Designing a minibinder against 6,7-dimethyl-8-ribityllumazine synthase

The target is 6,7-dimethyl-8-ribityllumazine synthase from Bacteroidota.

Target sequence: MSEPGAFSVAGRKYDFDNAGRVVLLGAQWHDQIVSQLIADATRVLQGSGIEPEVMRVPGTFELPMATAMLLRENQEAVKQYGAQPIEGVICFGTVVKGGTPHFEYISSATAHSIADVAVQYTTPVMFGVLTTNTLEQAEDRTFGKHSKKGEELAVALLETMAFKRSLRSA

Starting binder sequence: SKFSDYSDEDMLMFLKILKRFIEFAVETGEDKKYEYEILKDVEDDYDVEGNEEIKDIFEEAMELIK

All structures and binding changes described here are computational predictions, not experimental observations.

1. The first candidate makes the substitution F21W in the starting binder, our initial reference. F21, in helix 1, packs against target F61, Y105, A109 and T110. The variant is predicted to perform far worse than the reference. It has no reliable bound structure, but the larger indole plausibly overfills a space suited to a phenyl ring.

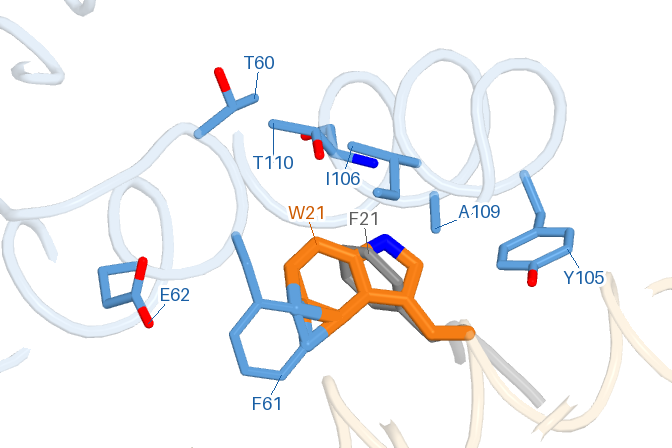
Binder F21W among target F61, Y105, A109 and T110, with the old side chain gray, the new one orange and target residues blue. In every panel, a dashed line is a polar contact in that particular model; the description keeps to bonds found in a majority of the models.

2. Next, R20Y is paired with E59D. R20, in helix 1, lies against target H112 and forms a salt bridge with target D116; E59, in helix 3, makes no lasting contact. The pair is expected to lower affinity. The binder cannot be placed with confidence. A rigid ring may fit poorly at position 20, though E59D could also contribute.

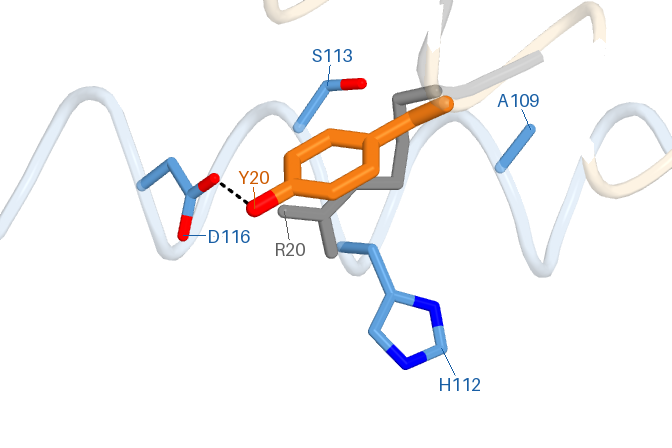
Binder R20Y beside target H112, S113 and D116.

3. This candidate combines Y6I and E35N. Loop residue Y6 grazes target M65, while E35, in helix 2, hydrogen-bonds to target Y105. The modelled interface binds far worse, and its geometry is uncertain. The shorter, neutral asparagine may fail to keep the hydrogen bond, but neither substitution is tested alone.

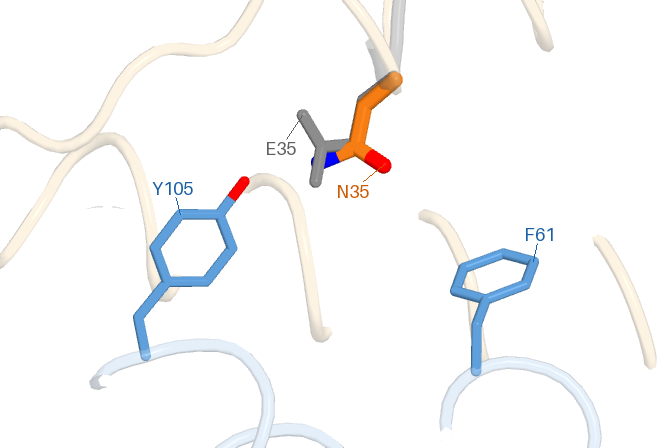
Binder E35N, overlaid on the reference pose, with target F61 and Y105.

4. F24L changes a helix 1 residue that rests on target Y105, S108, A109 and H112. With leucine in place, the binder is predicted to underperform the reference. No dependable pose emerges; leucine probably covers this stretch of the target less well than a flat aromatic ring.

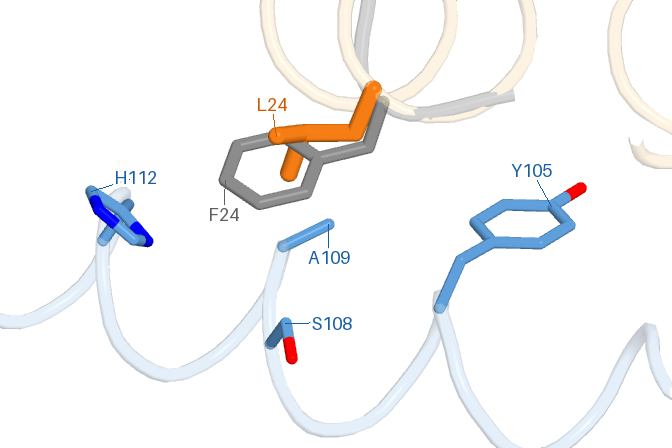
Binder F24L, overlaid on the reference pose, with target Y105, S108, A109 and H112.

5. E9P and A25R sit toward opposite ends of helix 1, where E9 touches target R72 and A25 touches target Y105. With both, predicted binding weakens. The new contacts are unresolved. Proline could disturb the helix, or arginine could be awkward in the space alanine occupies.

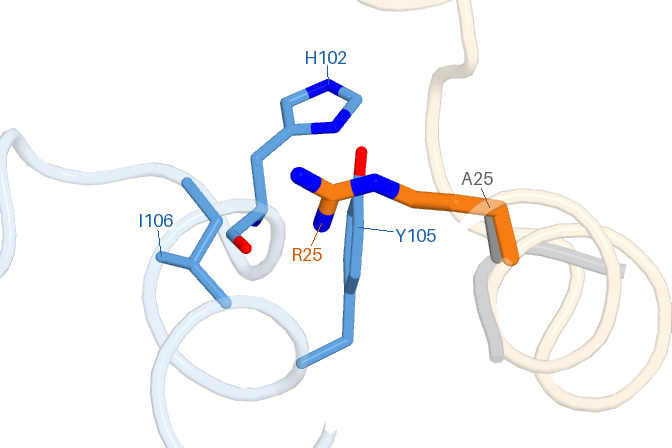
Binder A25R, overlaid on the reference pose, near target H102, Y105 and I106.

6. Y34F removes the hydroxyl from a helix 2 residue that packs against target F61. The variant is predicted to perform better, and it becomes the reference. F34 keeps that contact and adds one with target H102, suggesting that a wholly nonpolar ring settles more easily against these two side chains.

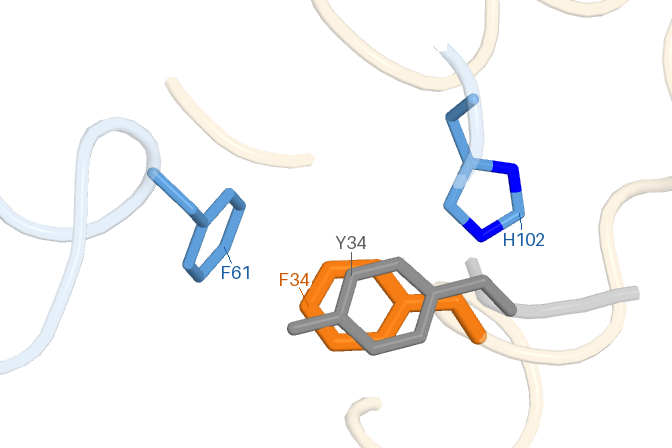
Binder Y34F with target F61 and H102.

7. F14M and E30L are now made together. In the current reference, F14 of helix 1 contacts target F61 and M65, while loop residue E30 lies against target Y105 and the like-charged E104. The pair is expected to lower affinity sharply, and yields no trustworthy pose. Any relief of charge repulsion seems outweighed, perhaps by lost aromatic packing or by leucine's poor fit in the loop.

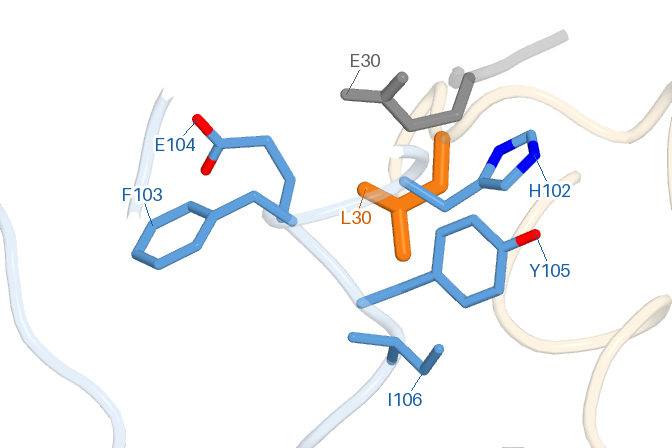
Binder E30L, overlaid on the reference pose, near target H102, E104 and Y105.

8. D10S and E30R replace two acidic residues. D10, in helix 1, touches target M65 and forms a salt bridge with target R72, close to the target's acidic E73; E30 adjoins target E104 and Y105. The modelled interface binds far worse, with no clear arrangement. Arginine might complement target E104, but serine cannot keep the salt bridge, which is one possible cause.

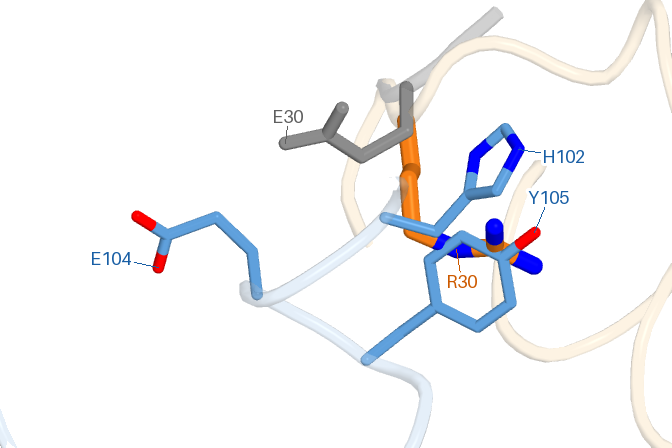
Binder E30R, overlaid on the reference pose, near target H102, E104 and Y105.

9. I17T and A25W both alter helix 1. I17 packs against target P64, M65 and S113, and A25 against target Y105. In the prediction, this binder falls far short of the reference and finds no definite pose. Threonine brings a hydroxyl into a largely nonpolar contact and tryptophan adds considerable bulk; either could be responsible.

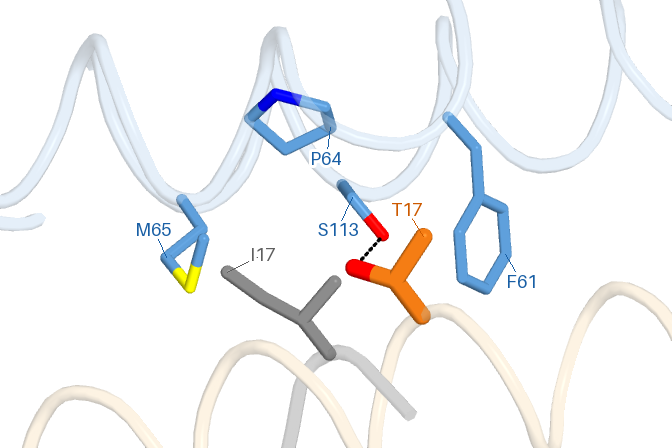
Binder I17T with target F61, P64, M65 and S113.

10. A25V alone changes the alanine facing target Y105. Predicted binding weakens greatly, and the binder's placement is uncertain. Valine branches close to the backbone, so it may crowd the tyrosine or strain the helix. Size alone is an incomplete explanation, since the candidate containing A25R suffers less.

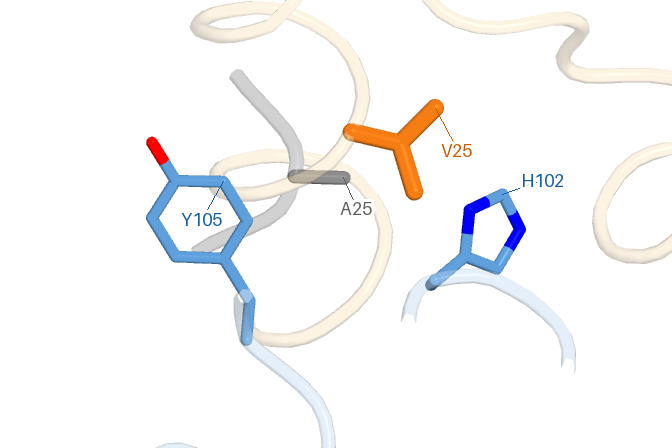
Binder A25V beside target H102 and Y105.

11. F21H and F34L replace two phenyl rings. In the reference, F21 contacts target F61, Y105, I106, A109 and T110, and F34 contacts target F61 and H102. The variant is predicted to perform far worse. Without a credible pose, we can only infer that polar histidine suits the hydrophobic site poorly, that leucine packs less well than a ring, or both.

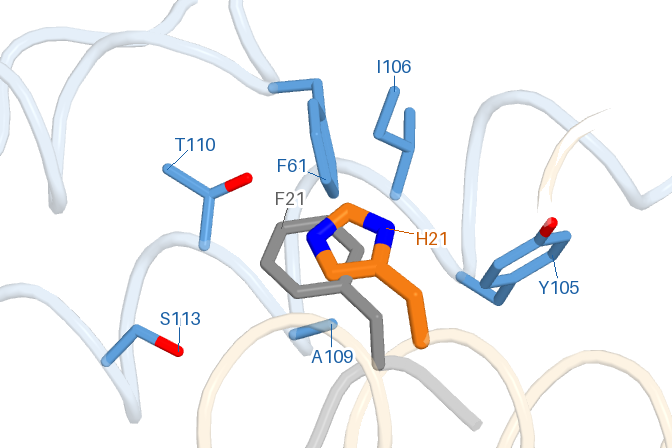
Binder F21H among target F61, Y105, I106, A109 and T110.

12. D10N neutralizes the binder's salt-bridge partner for target R72 while nearly preserving its shape. It is expected to lower affinity greatly. No reliable complex results, but so conservative a change suggests that the negative charge matters here, despite the nearby target E73. That reading also fits the candidate containing D10S.

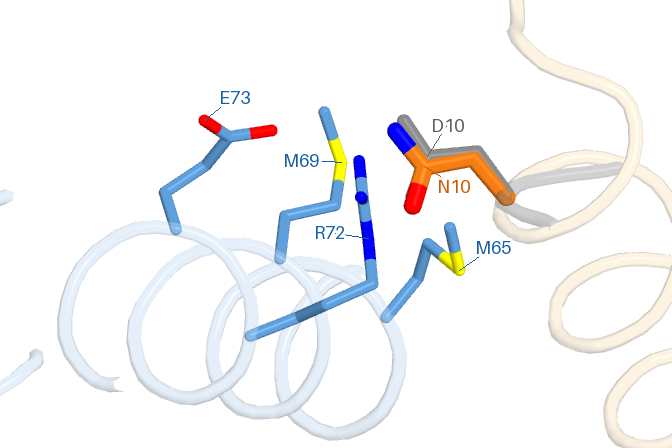
Binder D10N, overlaid on the reference pose, with target M65, M69, R72 and E73.

13. M13I is combined with F34I. M13, in helix 1, reaches target M65, A68 and Q120, and F34 meets target F61 and H102. The modelled interface binds worse. I13 retains only target M65, I34 retains only target H102, and binder F14 also loses target F61. Sparser packing is the likely cause, though it cannot be assigned to either substitution alone.

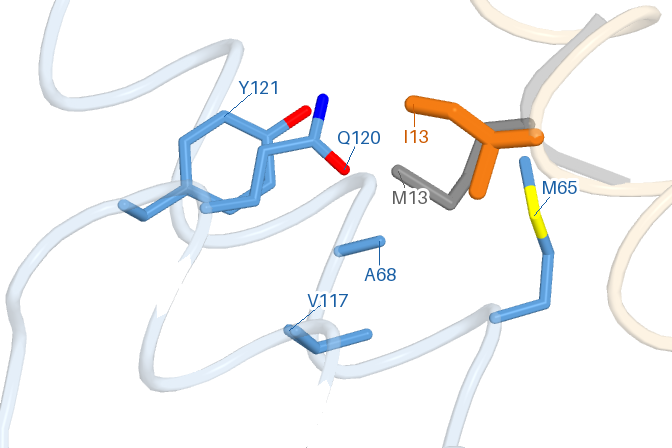
Binder M13I with target M65, A68 and Q120.

14. E30D shortens the acid beside target E104 and Y105, while F34H changes the ring on target F61 and H102. The binder is predicted to underperform the reference by a wide margin. D30 touches only target Y105, and H34 leaves target F61 and merely brushes target H102. Both side chains are smaller, and lost packing at either site could explain the result.

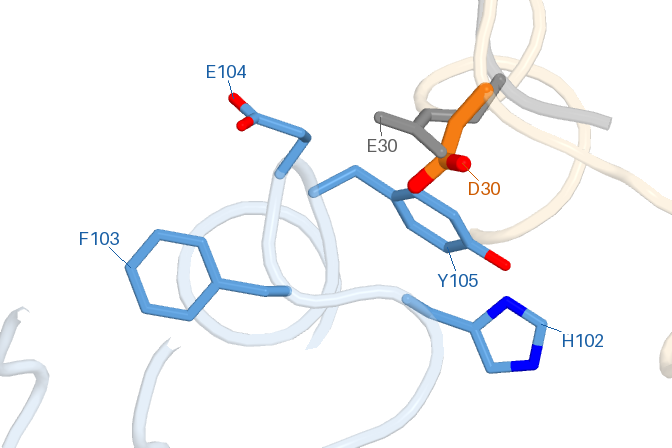
Binder E30D near target H102, E104 and Y105.

15. R20N and F24Y lie a turn apart on helix 1. R20 forms a salt bridge with target D116, and F24 covers target Y105, S108, A109 and H112. Predicted binding improves greatly, and this candidate becomes the reference. N20 packs against target H112 and hydrogen-bonds to target S113 and D116, while Y24 keeps the ring's contacts and adds a hydrogen bond to target H112. Elsewhere, binder E9 gains a hydrogen bond to target Y121, and binder D10 and M13 gain packing with target R72 and V117, respectively. The new polar network probably more than repays the lost salt bridge, but the credit belongs to the pair.

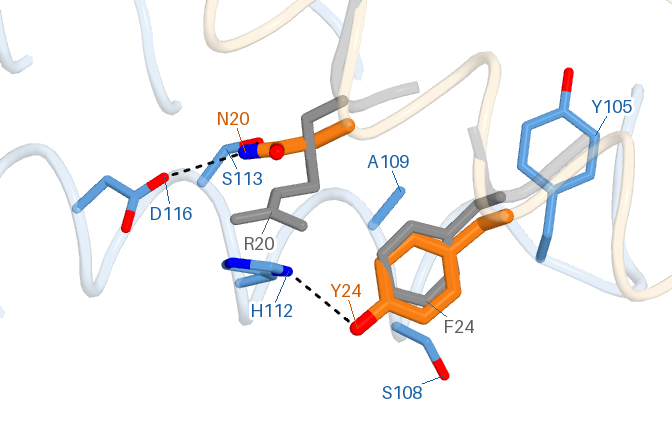
Binder R20N and F24Y with target Y105, H112, S113 and D116.

16. K2R and T28A come next. Loop residue K2 has no persistent target contact, and T28, in helix 1, touches target E104. The variant is predicted to perform better, so both substitutions enter the reference. R2 only skims target F61, and A28 only skims target E104 and Y105. These faint contacts do not explain the gain.

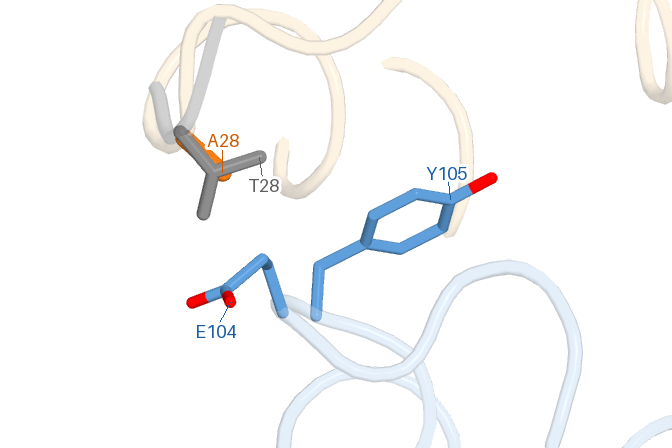
Binder T28A beside target E104 and Y105.

17. L18F and F21I move an aromatic ring along helix 1. L18 rests on target F61, and F21 on target F61, Y105, I106, A109 and T110. The pair is expected to lower affinity sharply. F18 still meets target F61, but I21 reaches only target F61 and A109. Binder D10, M13 and I17 lose packing with target R72, Q120 and S113, respectively, although M13 gains target A68. An underfilled site at position 21 or crowding at position 18 could be responsible.

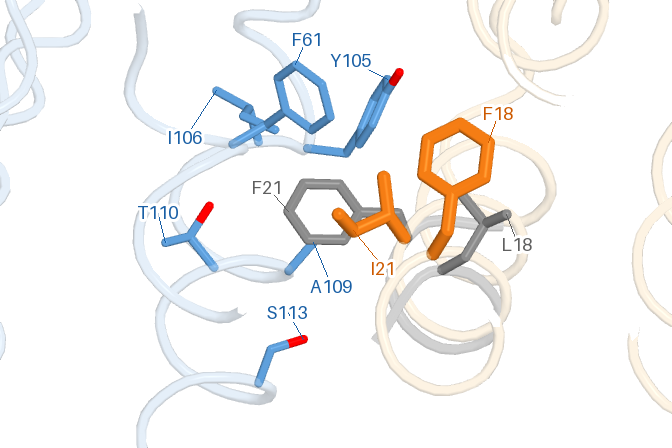
Binder L18F and F21I with target F61, Y105, I106, A109 and T110.

18. I17W is paired with E30R. I17 sits against target P64, M65 and S113, and E30 against target E104 and Y105. The modelled interface binds far worse and has no well-defined geometry. Tryptophan may be too large for this site, but E30R is never tested alone and may share the responsibility.

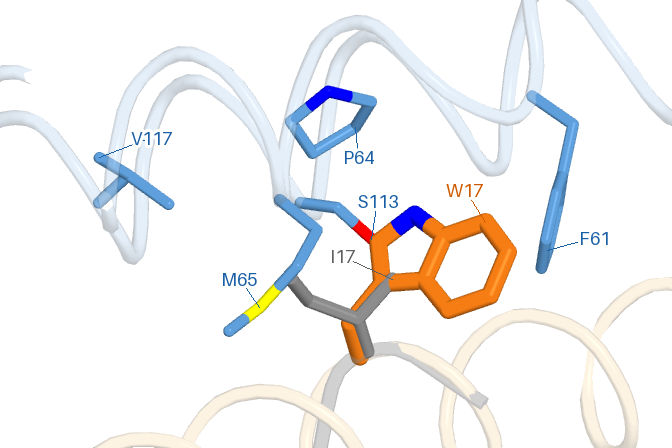
Binder I17W, overlaid on the reference pose, with target P64, M65 and S113.

19. L18F by itself enlarges the helix 1 residue resting on target F61. The binder is predicted to fall well below the reference. F18 keeps that contact, but binder D10 loses packing with target R72, binder M13 shifts from target Q120 to A68, and a hydrogen bond from binder N20 moves from target D116 to H112. The ring probably nudges the helix out of position, and it needs no help from F21I to cause a large predicted loss.

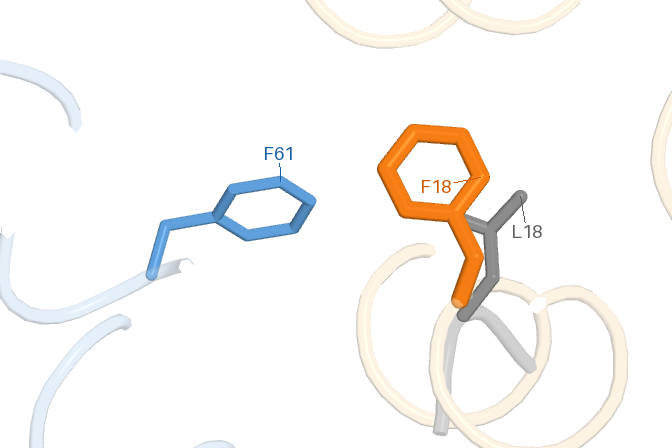
Binder L18F against target F61.

The best design overall is candidate 16, which carries K2R, R20N, F24Y, T28A and Y34F. Its interface is modelled with confidence, and it is predicted to bind far better than the starting binder.

Final sequence: SRFSDYSDEDMLMFLKILKNFIEYAVEAGEDKKFEYEILKDVEDDYDVEGNEEIKDIFEEAMELIK

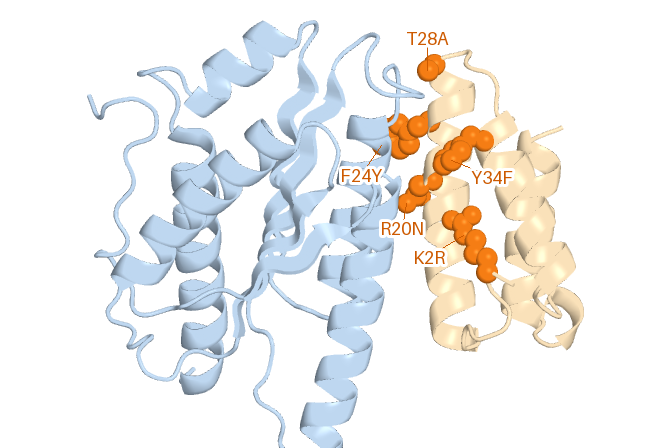
The final complex, with the target pale blue, the binder pale orange and side chains that differ from the start shown as orange spheres.

The predictions favor a binder whose helix 1 presents a closely fitted hydrophobic face. Binder M13, F14, I17 and L18 cover the patch around target F61 and M65, while phenylalanine at 21 and a small alanine at 25 meet target Y105. Polar contacts flank this face: an acid at binder position 10 pairs with target R72, and asparagine at 20 together with tyrosine at 24 hydrogen-bonds to target H112, S113 and D116. On helix 2, the favored design has phenylalanine at 34 and isoleucine at 38 against target F61, with glutamate at 35 bonding to target Y105.

The clearest things to avoid in the binder are neutralizing position 10, enlarging 18 or 21, replacing the ring at 24 with leucine, and placing valine at 25. Changes at 13, 14, 17, 30 and 35, and smaller side chains at 21 and 34, are also disfavored in the predictions, but that evidence comes only from paired substitutions.